# Editing a nanobody against a bacterial monooxygenase family protein

The target is an antibiotic biosynthesis monooxygenase family protein from Pseudomonadota, or possibly one domain of it. Its site spans neighboring helices and an adjoining loop, mixing nonpolar surface with acidic side chains.

Target sequence: MREGAGITELAFLRVRDSHGPAFEAAFAGAAGLVKRAEGHLGHRLVRALDHADLYLLEVHWRDLAAHVEVFEASEAHAVLMETLEPFLVDEPHVIHVPAHPGMDLPRQQPRRGAA

Starting nanobody: QVQLQESGGGLVQAGGSLRLSCAASGTDISLGGTGWYRQAPGKERELVAGIARLGITFYADSVKGRFTISRDNAKNTVYLQMNSLKPEDTAVYYCAVRDPNYKGYFGGERYWGQGTQVTVSS

Here is the predicted structure of the unmutated complex.
């Protein structure tokens, strides 16, 4: 844990029934706000396979402060939440975990994109 | 103190158009997210269209391409242009504004208008 690759935010988002495609489009329209955030290392939005209308927004941050002190205080975060909230059944459940090392995780790369 | 007054609803034939207006007082709509919602009898209220404080718009799948949300900050008014209307669009339409002073995005107050009926006949 002494040389972690940052932290991972795991946000569990319960989307209103039949609103998945619109929610995905809304996130895509606002995703640049997350991608350009200071300390952002990558993110993925994925739909759960075994829970109806549940999404996981996984964001990799340089450190916890980049997310909870800087990004959460930004106007970009406010716009993101205003964009997503209407599609959600309830408040997102968010936890933060160490990214790695030594974790036996599926191979997922931060979306740093071949821009 | 916050009041939202919707107008522009009514009866229209399928394929027609309506423009809804929501005039706000007691709050500045540019400081928070605003949106239009609708509720048909026996159904849950659902999002139709929204506009975030920096102007990012988003739409329900069922109205995308047909409806356009816009905002006039000088008049403190939000609009919904509804084109190519279908009988399925029949509902009471509500304007909603987030409380700009509330720090969270859930559990806070959202101000609602009284609703305006839109009826689309075949």
């Amino acid at each position: 844990m002494r040389e972690g690759a940052g932290i991972t935010e795991l946000a569990f988002l319960r989307v209103r029934d039949s609103h998945g495609p619109a929610f995905e489009a809304a996130f895509a329209g606002a995703a640049g706000l997350v991608k350009r955030a200071e300390g952002h290392l990558g993110h993925r939005l994925v739909r759960a396979l075994d829970h109806a209308d549940l999404y996981l927004l996984e964001v990799h941050w340089r450190d916890l402060a980049a997310h909870v002190e800087v990004f959460e205080a930004s106007e970009a975060h406010a716009v993101l939440m205003e964009t997503l909230e209407p599609f959600l059944v309830d408040e997102p459940h968010v936890i933060h975990v160490p990214a790695h090392p030594g974790m036996d995780l599926p191979r997922q790369q931060p979306r740093r994109g071949a821009a | 103190q916050v009041q939202l007054q919707e107008s522009g609803g009514g009866l229209v034939q399928a394929g027609g158009s309506l423009r809804l207006s929501c005039a706000a007082s007691g709050t500045d709509i540019s400081l928070g997210g605003t949106g239009w919602y609708r509720q048909a009898p026996g159904k849950e209220r659902e999002l139709v269209a929204g506009i975030a404080r920096l102007g990012i718009t988003f739409y329900a799948d069922s109205v995308k391409g047909r409806f356009t949300i816009s905002r006039d900050n000088a008049k403190n008014t939000v609009y919904l242009q509804m084109n190519s209307l279908k009988p399925e669009d029949t509902a009471v339409y509500y304007c909603a504004v987030r409380d700009p002073n509330y720090k969270g995005y859930f559990g806070g107050e959202r101000y609602w208008g009284q609703g305006t009926q839109v009826t689309v006949s075949s």

Residues are numbered sequentially along each chain, without an antibody numbering scheme. Every complex here is a computer model, and every binding outcome is a prediction drawn from such models.

At the start, the nanobody's CDR2 loop covers the target's helix from E75 to F87, while CDR3 reaches the stretch from E85 to P92. Each trial edits the nanobody and is compared with the baseline, the best design so far.

## The helical face and the adjoining loop

A52 in CDR2 rests against the target's V79. What does the extra bulk of A52V do? The edit is predicted to impair binding, and the model finds no reliable pose. A branched side chain may need more room than this spot offers.

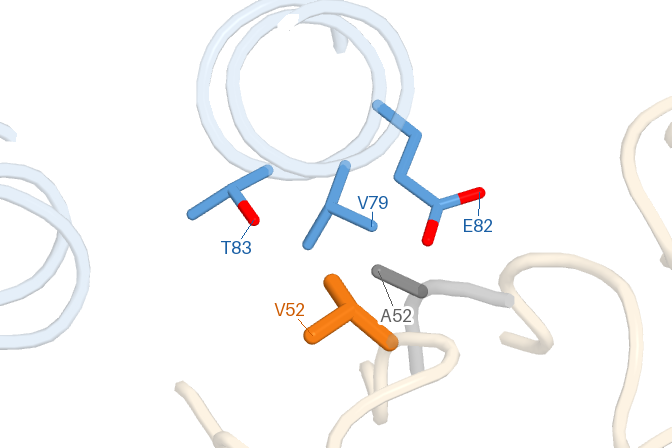
A52V near the target's V79, E82 and T83, with the old side chain gray, the new one orange and target residues blue. Only one of the repeated predictions is pictured each time, with dashes for its possible hydrogen bonds; only those that persist from model to model count as bonds in the text.

G33 in CDR1 only grazes the target's E82. How does G33Y, which adds an aromatic ring, fare? It scores far below the baseline, with no dependable placement. The ring probably crowds the interface, or the loop may need glycine's backbone freedom.

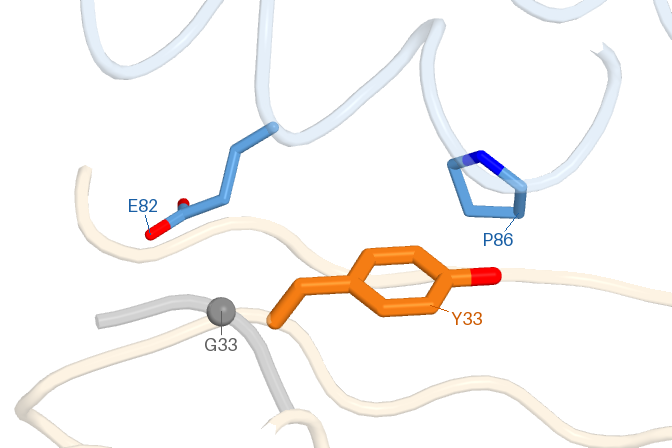
G33Y beside the target's E82 and P86.

F106 in CDR3 lies across the target's E85, L88, D90, E91 and P92. What happens when F106D puts an acid there? Predicted binding is essentially unchanged, so the baseline stays. D106 merely brushes E85, while the nanobody's Y105 leaves the target's A78 and E82 for E91 and P92. That shift may partly make up for the missing ring.

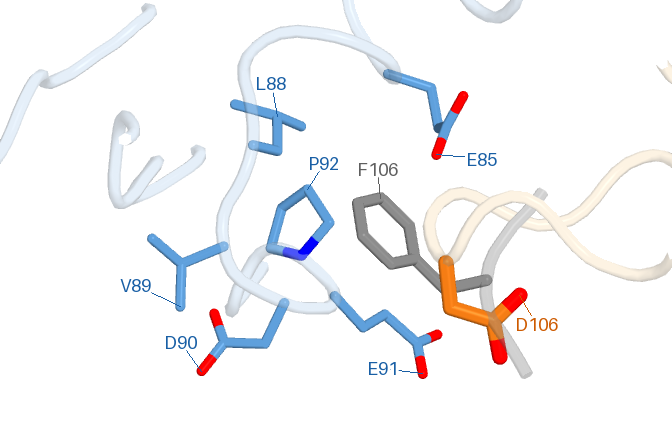
F106D with the target's E85, L88, D90, E91 and P92.

I56 in CDR2 also touches the target's V79. How does I56R, with its long, charged side chain, compare? It is predicted to impair binding severely, and its pose is uncertain. Arginine's charge is probably hard to accommodate on this nonpolar patch.

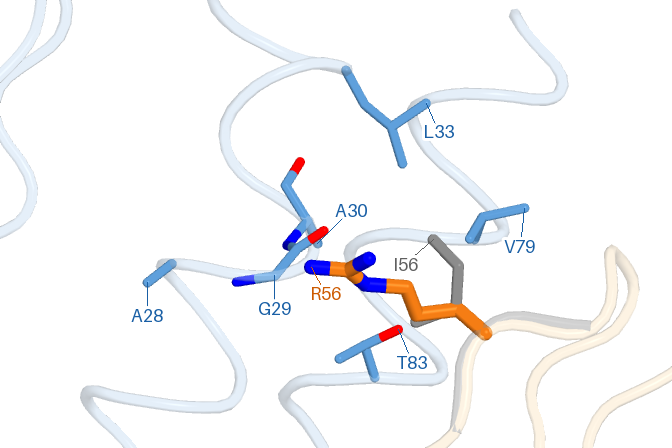
I56R overlaid on the baseline's pose, near the target's A30, L33 and V79.

L54 meets the target's E75 and V79, and F106 covers the target's loop. What comes of pairing L54H with F106I? The pair scores far below the baseline and yields no trustworthy pose. Both side chains change shape, and their effects cannot be separated.

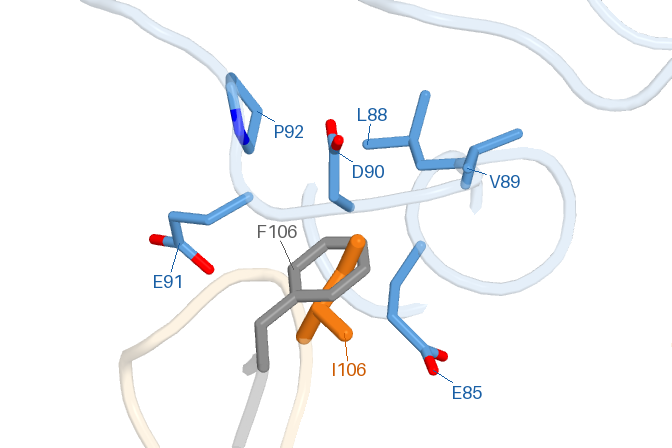
F106I with the target's E85, L88, D90, E91 and P92.

## Around the target's V79, E82 and E85

R98 in CDR3 forms a salt bridge with the target's E85. What follows from R98H, which brings a shorter, mostly neutral side chain? It is predicted to improve binding and joins the baseline. H98 gives up the bridge and only skims the target's E82, but the nanobody's G33 gains a backbone hydrogen bond to E82. The smaller residue may let CDR1 settle closer to the helix.

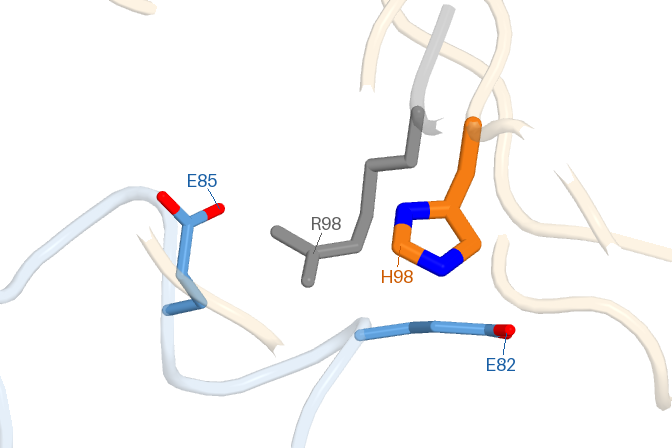
R98H near the target's E82 and E85.

A52 still sits against the target's V79. How does A52V behave with H98 in place? It scores far below the new baseline, again without a reliable pose. The same direction in both backgrounds supports the idea that space here is tight.

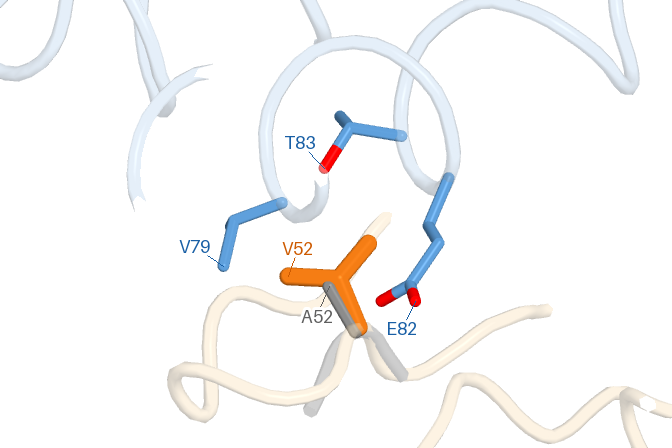
A52V overlaid on the baseline's pose, beside the target's V79, E82 and T83.

## CDR2 and the aromatic side chains

R53 touches the target's E75, A78 and V79, and holds E82 through a salt bridge and a backbone hydrogen bond. F58 contacts the target's A26, E82, T83, P86 and F87. What do R53G and F58Y do together? They are predicted to impair binding greatly, leaving the placement unresolved. The lost charge pair, a hydroxyl pushed into a largely nonpolar patch, or both could be responsible.

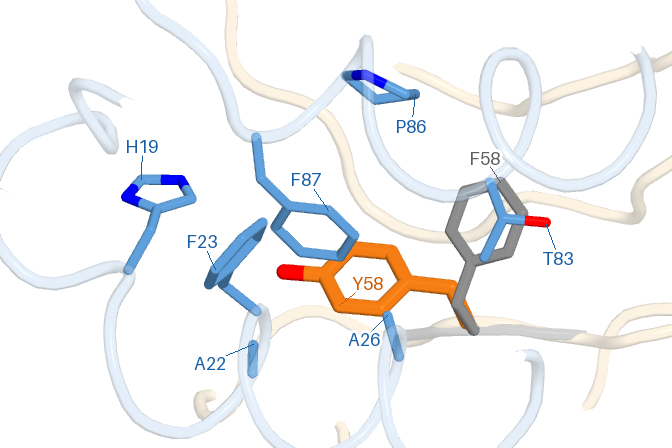
F58Y overlaid on the baseline's pose, near the target's A26, T83, P86 and F87.

L54 remains against the target's E75 and V79, and Y105 now leans on its M81. How do L54V and Y105R compare? This variant scores far below the baseline, with no settled pose. It shortens one nonpolar side chain and swaps a ring for a charge, and either change might matter.

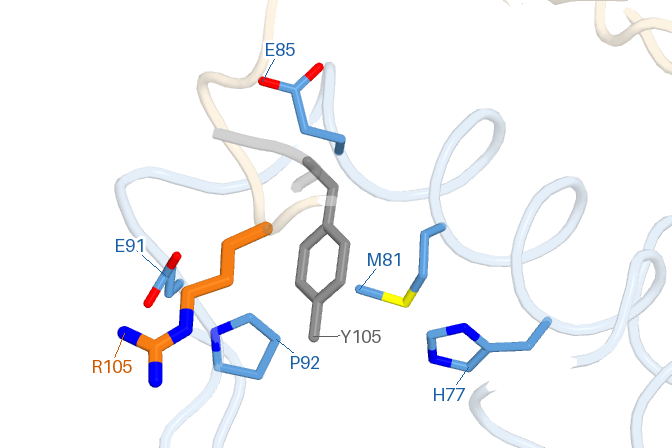
Y105R with the target's H77, M81, E85 and E91.

F58 sits by the target's T83, P86 and F87, and F106 on the stretch from E85 to P92. What if F58Y is combined with F106D? The combination is predicted to impair binding sharply, and no convincing pose emerges. F106D alone made little difference on the starting design, so suspicion falls on F58Y, though that edit is not isolated.

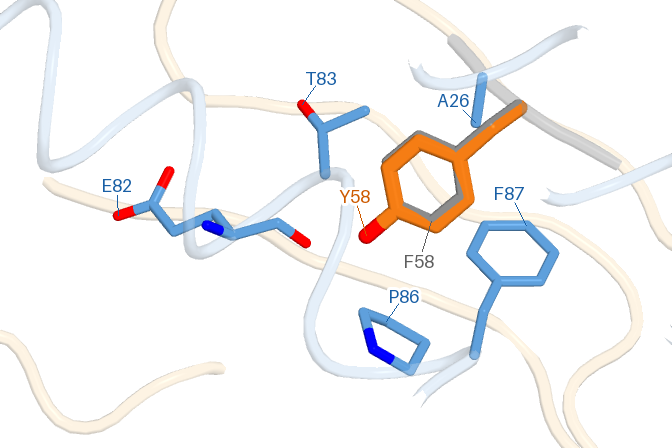
F58Y overlaid on the baseline's pose, beside the target's E82, T83, P86 and F87.

The nanobody's G33 hydrogen-bonds to the target's E82, while I56 reaches the target's A30, L33 and V79. Where do the polar edits G33S and I56T lead? They score far below the baseline, and the model cannot place the nanobody reliably. Serine could disturb the CDR1 backbone, and threonine could weaken nonpolar packing, but neither is tested alone.

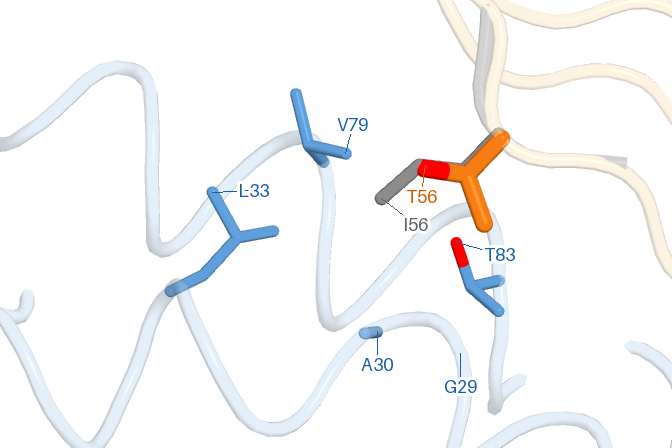
I56T overlaid on the baseline's pose, near the target's A30, L33 and V79.

F58 and F106 press their rings against the target around P86 and E91, respectively. What happens when F58V and F106L make both aliphatic? The pair is predicted to impair binding heavily, with no dependable pose. Nonpolar character alone seems insufficient at one or both positions.

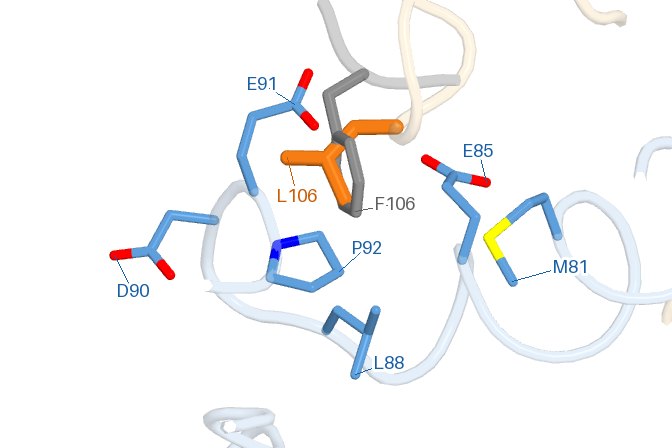
F106L with the target's M81, E85, L88, E91 and P92.

I56 contacts the target's A30, L33 and V79, whereas E109 in CDR3 has no lasting contact. What is the effect of I56L with E109A? The variant scores above the baseline, and both edits are carried forward. L56 lies against the target's G29, A30, V79 and T83, while A109 stays clear. Leucine may fit better between the helices, or removing a negative charge may help near an acidic site, so neither edit earns sole credit.

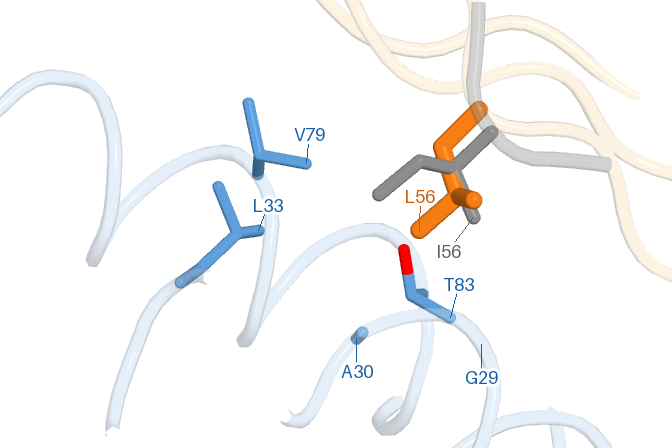
I56L among the target's G29, A30, L33, V79 and T83.

L54 still touches the target's E75 and V79. How does the polar amide of L54N fare? It is predicted to improve binding and enters the baseline. N54 keeps V79 but leaves E75. The nanobody's A52 and L56 also lose V79, and R53 loses the target's A78. These contacts do not explain the gain, though asparagine may suit the loop's turn.

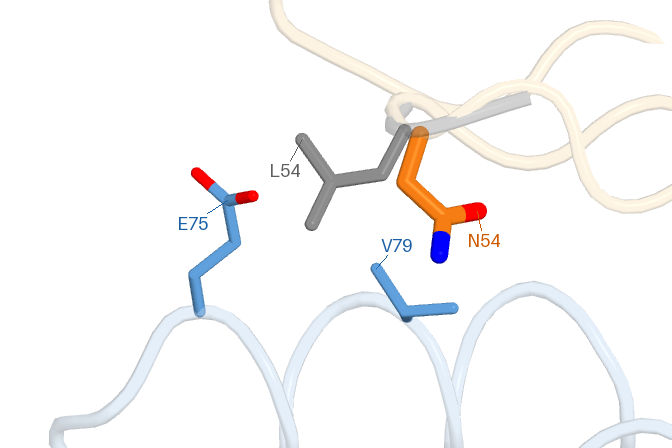
L54N beside the target's E75 and V79.

## The acidic edge and the patch around P86

F106 now touches the target's M81 as well as E85, L88, D90, E91 and P92. What does F106R do among these acids? It is predicted to impair binding. R106 retains only E91 and forms no salt bridge, while Y105 picks up the target's P92. The charge apparently finds no pairing to repay the lost packing.

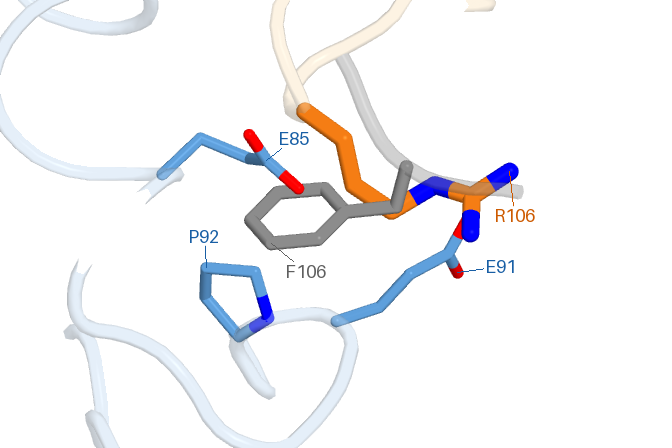
F106R near the target's E85, E91 and P92, with the earlier nanobody overlaid on the new pose.

Y105 rests on the target's M81 and E85. What changes with the smaller ring of Y105H? It scores about level with the baseline and is not kept. H105 only brushes E85, and the nanobody's R110 loses its salt bridge to that residue. The nanobody's Y102, however, gains contact with M81 and E82 and a hydrogen bond to E85, which may offset the losses.

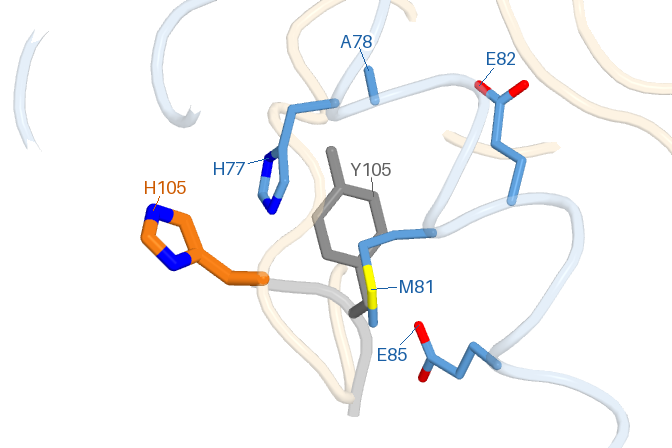
Y105H with the target's A78, M81, E82 and E85.

G32 in CDR1 makes only glancing contact with the target's E82. What does G32S bring? Predicted binding hardly moves, and the baseline keeps glycine. S32 touches E82 just as lightly, suggesting room for serine but little for it to do.

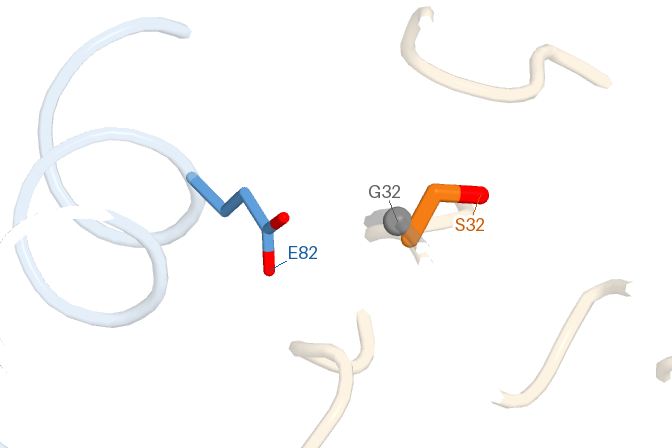
G32S beside the target's E82.

F58 now sits against the target's T83, P86 and F87. How does F58L compare? It scores below the baseline, although L58 reaches the same residues. A flat ring probably covers the proline and phenylalanine more fully than leucine can.

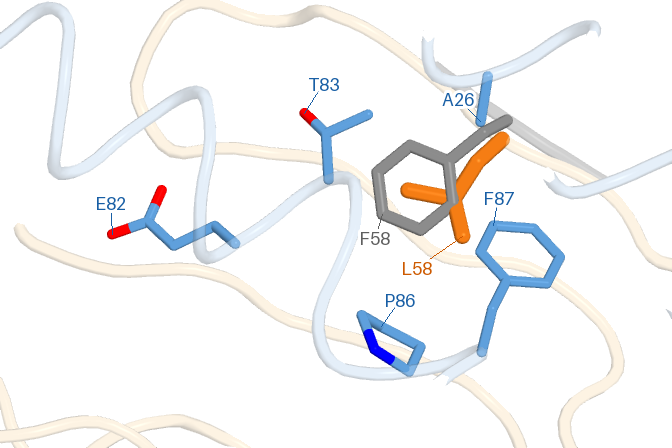
F58L with the target's T83, P86 and F87.

F106 still spans the target's M81, E85, L88, D90, E91 and P92. What does lysine do there, in F106K? The edit is predicted to impair binding. K106 only skims E85 and E91, while Y105 gains the target's E91 and P92. Lost packing may contribute, but the contacts do not explain why aspartate was tolerated on the starting design.

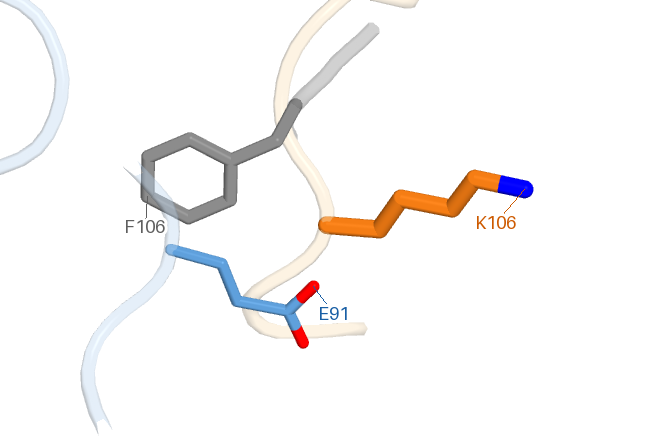
F106K near the target's E91, with the earlier nanobody overlaid on the new pose.

## The whole interface

The best design carries L54N, I56L, R98H and E109A. It is predicted to bind far better than the starting nanobody, and its interface is modeled with confidence.

Final nanobody: QVQLQESGGGLVQAGGSLRLSCAASGTDISLGGTGWYRQAPGKERELVAGIARNGLTFYADSVKGRFTISRDNAKNTVYLQMNSLKPEDTAVYYCAVHDPNYKGYFGGARYWGQGTQVTVSS

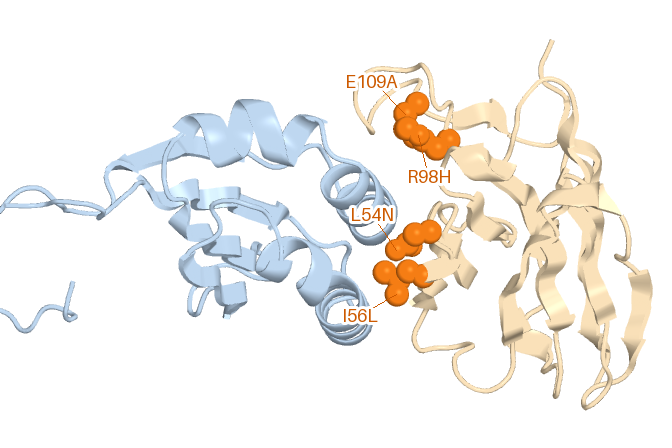
The final complex, with the target pale blue, the nanobody pale orange and the side chains that differ from the start as orange spheres.

The predictions favor nonpolar packing across the target's helices. Phenylalanine is preferred at nanobody position 58, covering the target's T83, P86 and F87 with help from the framework's L47. Leucine at 56, adopted together with alanine at 109, lies against the target's G29, A30 and T83. Beside the target's V79, the models favor alanine at 52 and asparagine at 54.

The polar contacts center on the target's E82, held by the nanobody's R53 and the backbone of G33, with histidine preferred over arginine nearby at 98. The nanobody's R110 pairs with the target's E85, and D61 hydrogen-bonds to the backbone of the target's A22, though neither is edited here. Y105 and F106 cover the target's M81 and the acidic edge, where CDR3 appears able to rearrange around some substitutions.

The predictions argue against added bulk at nanobody positions 33 and 52, arginine at 56, loss of the ring at 58 and a positive charge at 106. Acidic as this site is, the models favor side chains that fit its shape over ones that simply offer the opposite charge.